The target is a DUF4268 domain-containing protein from Flavobacteriales, possibly just one domain of it.

Target sequence: MWLEEFKDWIIVNYPILKEDIRQSPREIAKQSIVIDFENDFEIKRFTVWDDFSCVYESIIIETEKINVLKRQEFKSIEELKVIFDYFYNN

Starting antibody Fv, with heavy (HC) and light (LC) chains each numbered sequentially: VH: QVQLQETGGGLVQPGGSMKISCVTSGFDPNVDYTSWVRQSPGKGLEWVAEIRLILGRPTTYYAPSVKGRFTVSRDDSQNMVYLQMNNLRAEDTGIYYCAQYPPSLLAAAYWGQGTTVTVSS VL: DIVLTQTPLTLPVSPGQRATISCRASQSVDNLGLNLLNWYQQKPGQPPKLLVHAGSNLASGVPARFSGSGSGTDFTLTIHPVEPEDFATYYCQQTREFPFTFGGGTKLEIK

Predicted starting complex, target first:
């Protein structure tokens, strides 16, 4: 249940996001976690699936321009943490 | 087992209004994006509108050709997505598909069978 | 809006031949190395079917005779060998920027 480990890691390291984590319903075969966050300028989303893939995206609120849209595969939860840290802080 | 089915199409006069619906199942409404795509006879495909659920809120995007006239909405308790079409024009005539964009693919992976909207006097 | 221009409009081929369909974008559809260009097949009376996403990735269940290639503004769908069931209309679509525009279509016809 490494998705659950990642969720717990987010709550510990990014407690402000605690209420903005969504997990897929258990009956959905491809499990996912979605983390939404926004600032004054962008809506940002990080989605991770149990098949070791993630997508992260941001859209500029005022213009509706897509700023970042990246799909990435990873091999470990440690790699996933690095990807999330980079996206969150940039 | 993603399934999409459109309903509510028919004949409408120019300047009229119509609401079409898409029943959805087998996907995660918090993750997957739902779009309306139309196709007119002899023309290609045109993306019309999209609805996402971001921070627990509906967030919508529109093609310039329909912005201000069309409104996309959703009712997750009924697994429904709607397209309200106002001030309809002849060029709005076509087959309207709802489509599902899994963010893992960034492409319309699932499509309904379509419902036909005809705008004619 | 990103305009997608498909060529040719109509492509007559015989079964067993190679079909090559081009899609050119008015501006780059790349985002951080991801080419946000998709290909769809549509047969009469049916909805479109996803063939290729992200420029070159085959969708689940799509035969290996289909391939997507290209980057930035120039993309190609290749079918080799063409089978009788492949006669249909093919559309490209970009998902780089709203509105998510489609190409005008290429009708693959039996020669």
């Amino acid at each position: 249940m490494w998705l659950e480990e990642f969720k717990d890691w987010i709550i510990v390291n990014y407690p402000i996001l605690k209420e903005d984590i969504r997990q897929s319903p258990r009956e959905i075969a491809k499990q996912s976690i979605v983390i939404d966050f926004e600032n004054d300028f962008e809506i940002k989303r990080f989605t991770v699936w149990d098949d070791f893939s993630c997508v992260y995206e941001s859209i500029i609120i005022e213009t509706e321009k897509i700023n970042v849209l990246k799909r990435q595969e990873f091999k470990s939860i440690e790699e996933l943490k690095v990807i999330f840290d980079y996206f969150y802080n940039n | 087992q993603v399934q999409l089915q459109e309903t509510g199409g028919g004949l409408v006069q120019p300047g009229g209004s119509m609401k079409i619906s898409c029943v959805t199942s087998g996907f995660d409404p918090n993750v997957d994006y739902t779009s309306w795509v139309r196709q007119s006879p002899g023309k290609g495909l045109e993306w019309v509108a999209e609805i996402r659920l971001i921070l627990g809120r509906p967030t919508t995007y529109y093609a310039p050709s329909v912005k201000g006239r069309f409104t996309v909405s959703r009712d997750d308790s009924q697994n429904m997505v709607y397209l309200q079409m106002n001030n309809l024009r002849a060029e709005d005539t076509g087959i309207y598909y709802c489509a599902q964009y899994p963010p893992s693919l960034l492409a319309a992976a699932y499509w309904g069978q379509g419902t036909t909207v005809t705008v004619s006097s | 809006d990103i305009v997608l221009t498909q060529t040719p409009l109509t492509l007559p081929v015989s079964p067993g031949q190679r079909a090559t369909i081009s899609c050119r974008a008015s501006q780059s559809v790349d985002n951080l190395g991801l080419n946000l260009l998709n290909w769809y097949q549509q047969k009469p009376g049916q909805p479109p079917k996803l063939l290729v996403h992200a420029g070159s990735n085959l969708a689940s269940g799509v035969p290996a005779r289909f391939s997507g290639s290209g980057s930035g503004t120039d993309f190609t769908l290749t079918i080799h060998p063409v089978e009788p069931e492949d006669f249909a209309t093919y559309y490209c679509q970009q998902t780089r920027e709203f509105p998510f525009t489609f190409g005008g279509g290429t009708k693959l016809e039996i020669k």

Every structure and outcome here is a computed prediction, and none has been checked by experiment.

The first candidate is HC N30→Y/L55→W with LC N57→Y/F98→L. HC N30 touches target R22 and R45, HC L55 lies across target D20 and D36 to E38, LC F98 rests on target I66, and LC N57 has no steady partner. Do these swaps weaken binding?

Yes, the prediction is that they do. HC W55 adds a hydrogen bond to target D20, but LC L98 leaves I66, and salt bridges to target E38 and E64 disappear. No single swap can take the blame.

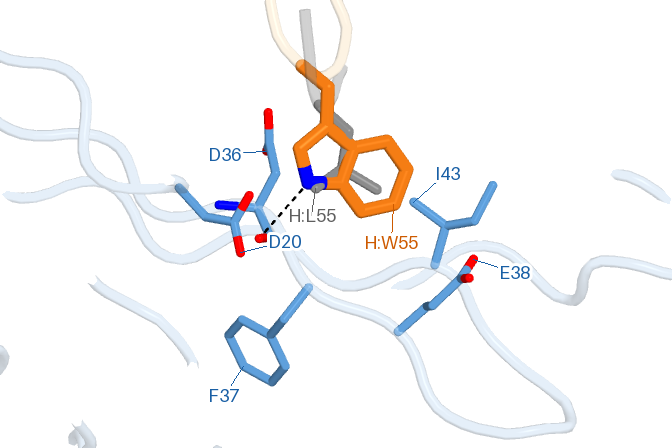
HC L55→W by target D20, D36, F37, E38 and I43, with the old side chain gray, the new one orange and target residues blue. Throughout, dashed lines are the polar contacts of just the one model drawn; a bond that most other predictions lack is treated as absent in the text.

HC Y33 hydrogen-bonds to target E57, HC I54 leans on target D36 and I43, and LC F100 meets target I66. True or false: HC N30→T/Y33→H/I54→A with LC F100→A would outperform the parent sequence.

False: it is predicted to fall far short. HC T30 stays with target R22, but HC H33 and LC A100 lose their partners, and HC A54 makes only faint contact. Shrinking several side chains together probably leaves the interface underfilled.

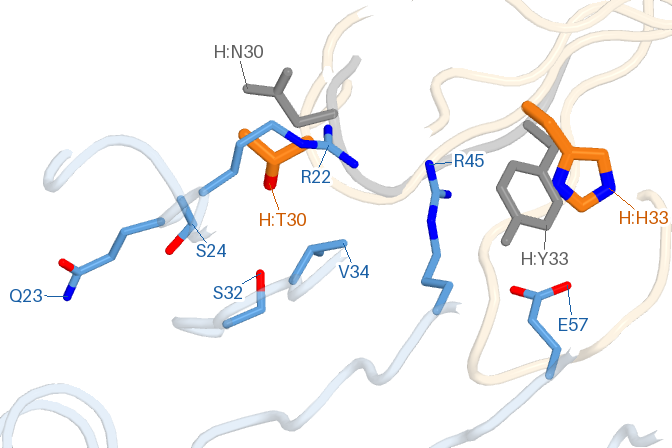
HC N30→T/Y33→H near target R22, V34, R45 and E57.

HC L53 bonds through its backbone to target R45, while LC N31 and L32 cover target V68 to K70. Is HC Y33→W/L53→G with LC N31→Y/L32→V tolerated without loss of affinity?

No, predicted affinity drops sharply. The complex cannot be modelled with confidence, so its contacts offer no explanation.

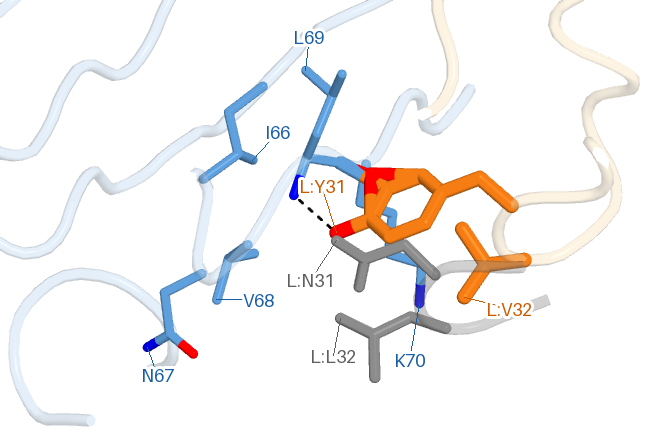
LC N31→Y/L32→V beside target I66 to K70.

HC R52, in CDR-H2, forms a salt bridge with target E57. Which direction does binding move with HC R52→K?

Downward, in the model. Lysine keeps the bridge, but nearby HC contacts with target D20, E38 and I59 go. Arginine's broader, longer head may hold the loop in a better position, so matching the charge seems insufficient.

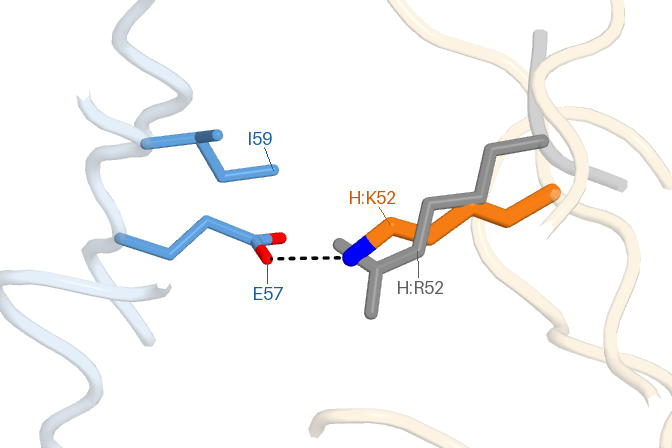
HC R52→K with target E57 and I59.

In the same loop, HC R57 pairs with target E38. Would the HC R57→W candidate improve on the parent sequence?

No, it is a predicted setback. Tryptophan finds no lasting contact, and its neutral ring presumably cannot replace a positive charge beside a carboxylate.

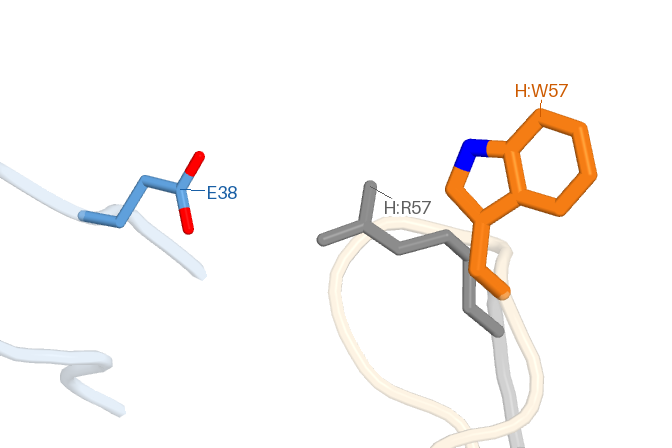
HC R57→W with target E38.

LC F98, in CDR-L3, rests against target I66. What does LC F98→L alone do to affinity?

It lowers predicted affinity greatly. Leucine merely grazes target E64, and the bridge from HC K67 to that residue breaks. The ring probably supplies hydrophobic reach that leucine lacks, though the contacts do not explain why the first candidate, which included this swap, suffers less.

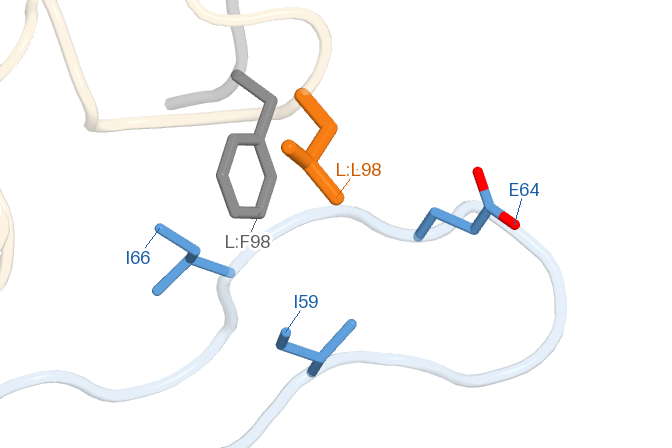
LC F98→L near target I59, E64 and I66.

Next door, LC E97 forms a salt bridge with target K65 and a hydrogen bond to the backbone of I66. Does LC E97→D weaken binding?

No, it is predicted to strengthen it, and this candidate becomes the parent sequence. Aspartate keeps both interactions and also nestles against K65. The shorter side chain may hold the same charge more snugly.

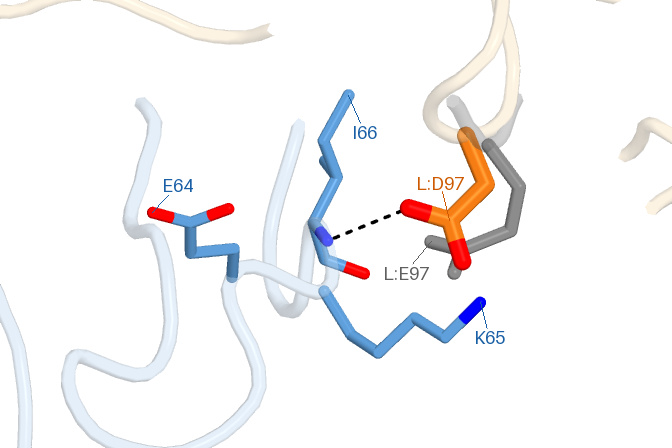
LC E97→D with target E64, K65 and I66.

LC F100 also lies against target I66. True or false: LC F100→Y would outperform the parent sequence.

False: the two are predicted to roughly tie, so the parent sequence stays. Tyrosine only brushes I66, while LC F98 gains a backbone hydrogen bond to target K65, perhaps offsetting the looser contact.

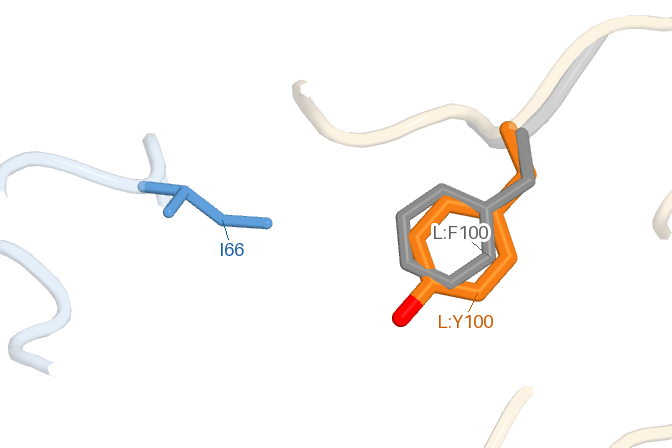
LC F100→Y beside target I66.

HC Y33 holds target E57, HC L55 covers the patch around target D36, and LC L32 and D97 engage target K70 and K65, respectively. Is HC Y33→H/L55→A with LC L32→N/D97→Q tolerated?

No, the model has it losing affinity. HC A55 retains only backbone bonds, HC H33 and LC N32 hardly reach the target, and LC Q97 touches K65 without a salt bridge. Lost packing and lost charge pairing could both contribute.

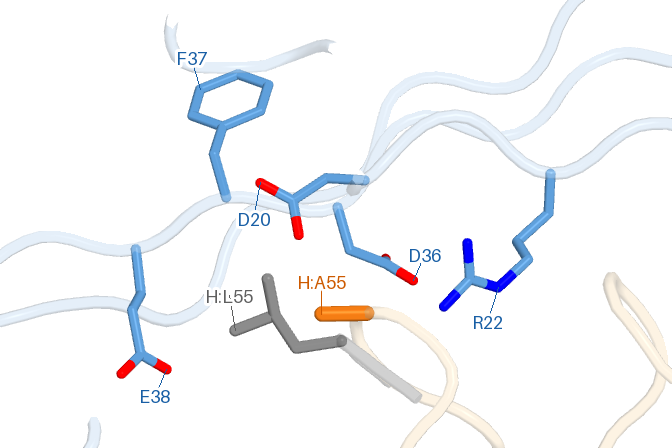
HC L55→A near target D20, R22, D36, F37 and E38.

With LC D97 in place, LC F98 touches target I59 and I66. Which way does binding move with LC F98→L now?

Steeply downward, by prediction. Leucine reaches I66 but not I59, and LC D97 loses its salt bridge and hydrogen bond. The ring may therefore brace its neighbour as well as cover the target.

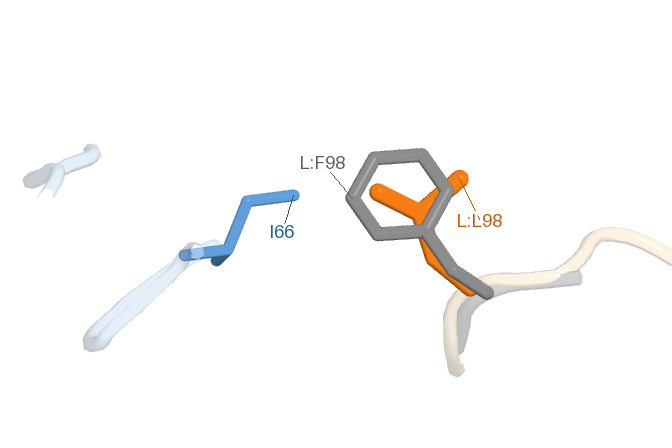
LC F98→L by target I66, with the old binder overlaid on the new pose.

HC Y33, in CDR-H1, both presses against target E57 and hydrogen-bonds to it. Would adopting HC Y33→N be an improvement?

No, the model calls it a step back. Asparagine makes no steady contact. Like histidine earlier, it can form hydrogen bonds but is probably too short to make this one.

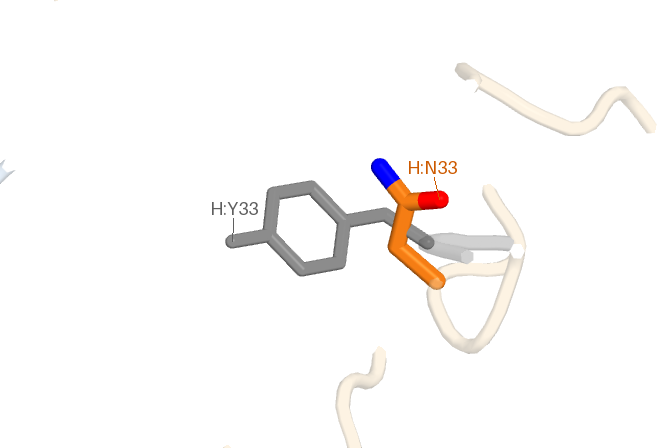
HC Y33→N, with the old binder overlaid on the new pose and no target residue close enough to draw.

HC F27 has no steady partner, while HC D28 touches target P25, HC I54 meets target D36 and I43, and HC S104 contacts target W49 and R71. What does HC F27→W/D28→L/I54→R/S104→R do to affinity?

It lowers the computed affinity. HC R54 and R104 form salt bridges with target E38 and D51, respectively, but HC R104 also approaches the positive target K30, and HC L55 loses much of its hold. Repulsion and displacement may outweigh the new bridges, although no swap is isolated.

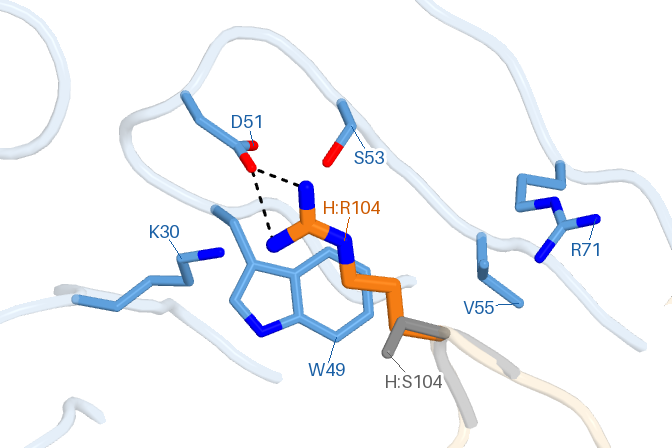
HC S104→R among target K30, W49, D51 and R71.

HC N30 rests on target R22 and makes backbone hydrogen bonds with R22 and R45. Does HC N30→T alone weaken binding?

No, predicted binding looks about the same, and the parent sequence is kept. Threonine still touches R22 but drops those bonds, suggesting they contribute little here.

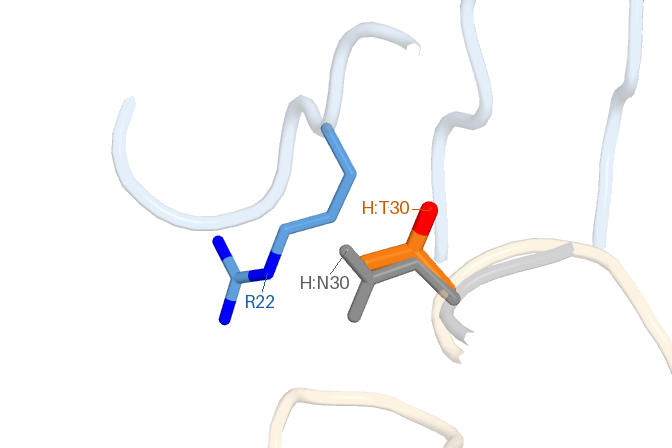
HC N30→T with target R22.

LC L36, in CDR-L1, sits against target L69. True or false: LC L36→I would outperform the parent sequence.

False: the model puts them about level, and the swap is not kept. Isoleucine meets L69 too, and one aliphatic side chain apparently serves as well as the other.

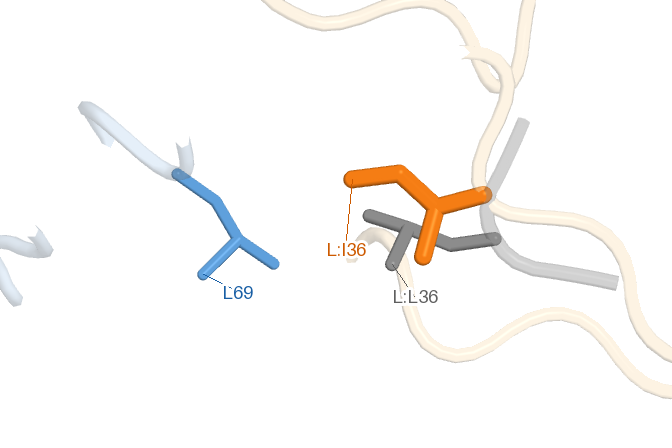
LC L36→I with target L69.

That leaves LC L36 making its hydrophobic contact with target L69. Is LC L36→Y tolerated without loss of affinity?

Yes, and predicted affinity even improves, making this the parent sequence. Tyrosine keeps the packing and adds a hydrogen bond to the backbone of L69. Neither leucine nor isoleucine has a hydroxyl to offer, which likely explains the gain despite some HC contacts slipping.

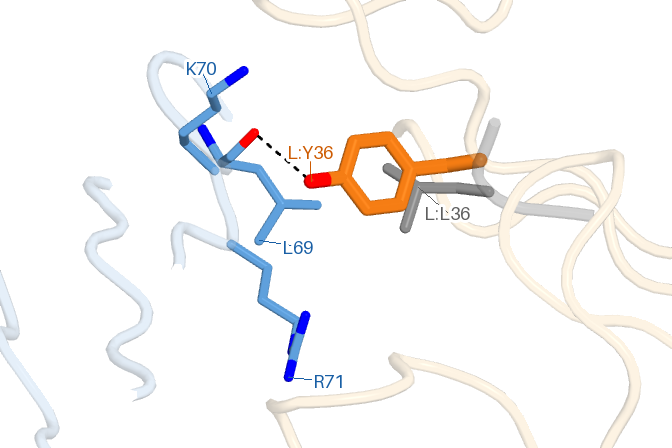
LC L36→Y beside target L69, K70 and R71.

LC L34 lies against target K70 and R71, and LC F100 against I66. HC N30 contacts target R22 and R45, and HC L55 touches target D20, D36 and E38. Which direction does binding move with HC N30→T/L55→F and LC L34→D/F100→Y?

Upward, says the prediction, and all four swaps enter the parent sequence. LC D34 forms a salt bridge with K70 and bonds to the R71 backbone, HC F55 adds target F37, and HC T30 adds target V34. LC Y100 only skims I66, and LC D97 loses its salt bridge. HC N30→T and LC F100→Y were each neutral earlier, which hints at the other two without establishing either.

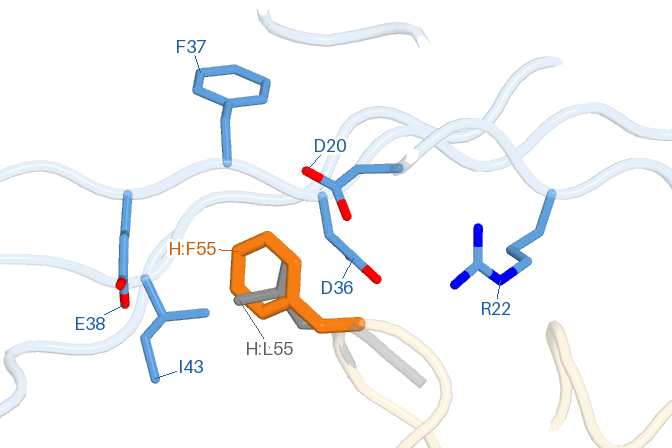
HC L55→F near target D20, D36, F37 and E38.

LC D97 now touches target K65 and hydrogen-bonds to the backbone of I66. Would switching to LC D97→F improve the antibody?

No, it is a large predicted setback. Phenylalanine scarcely meets I66, and LC F98 loses its backbone bond to K65. A bulky nonpolar ring seems ill suited to this polar spot.

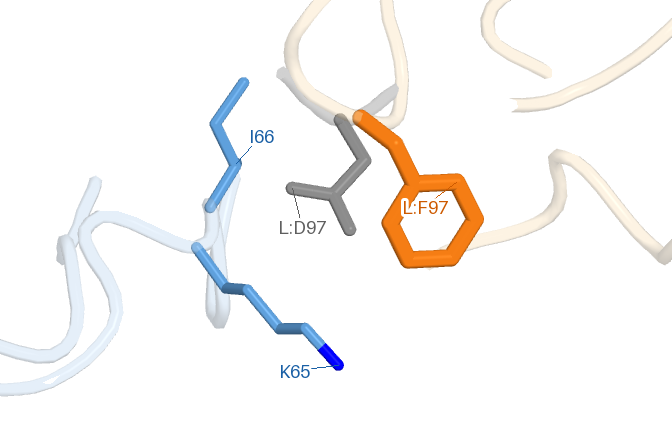
LC D97→F with target K65 and I66.

The best design carries HC N30→T/L55→F and LC L34→D/L36→Y/E97→D/F100→Y. It has a confidently modelled interface and is predicted to bind far better than the start.

Final sequence: VH: QVQLQETGGGLVQPGGSMKISCVTSGFDPTVDYTSWVRQSPGKGLEWVAEIRLIFGRPTTYYAPSVKGRFTVSRDDSQNMVYLQMNNLRAEDTGIYYCAQYPPSLLAAAYWGQGTTVTVSS VL: DIVLTQTPLTLPVSPGQRATISCRASQSVDNLGDNYLNWYQQKPGQPPKLLVHAGSNLASGVPARFSGSGSGTDFTLTIHPVEPEDFATYYCQQTRDFPYTFGGGTKLEIK

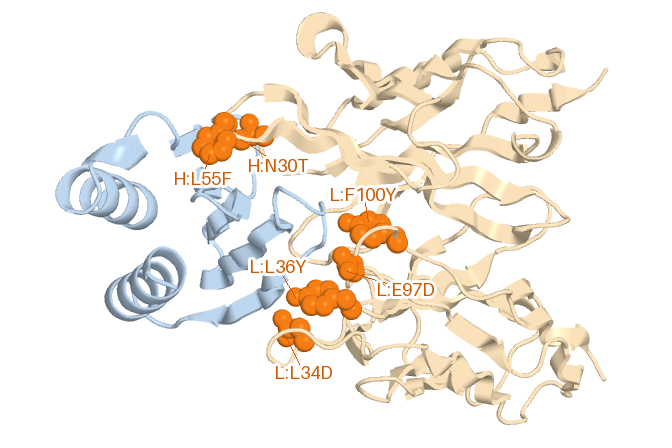
The final complex, with the target pale blue, the binder pale orange and side chains that differ from the start as orange spheres.

So what does this target want? Along target K65 to R71, the predictions favor a short acid at LC 97, phenylalanine at LC 98 over I66, and tyrosine at LC 36 to combine packing with a bond to the target backbone. At target E57 they favor the reach of HC Y33 and R52. Aspartate at LC 34 facing K70 and phenylalanine at HC 55 over D36 to E38 also fit, though their support comes only from a combined candidate.

HC 30 accepts threonine and LC 100 accepts tyrosine. Arginine is preferred to tryptophan at HC 57, even though its bridge to target E38 is absent from the final model. Above all, the predictions argue against leucine at LC 98, phenylalanine at LC 97, and shrinking several contacting side chains at once.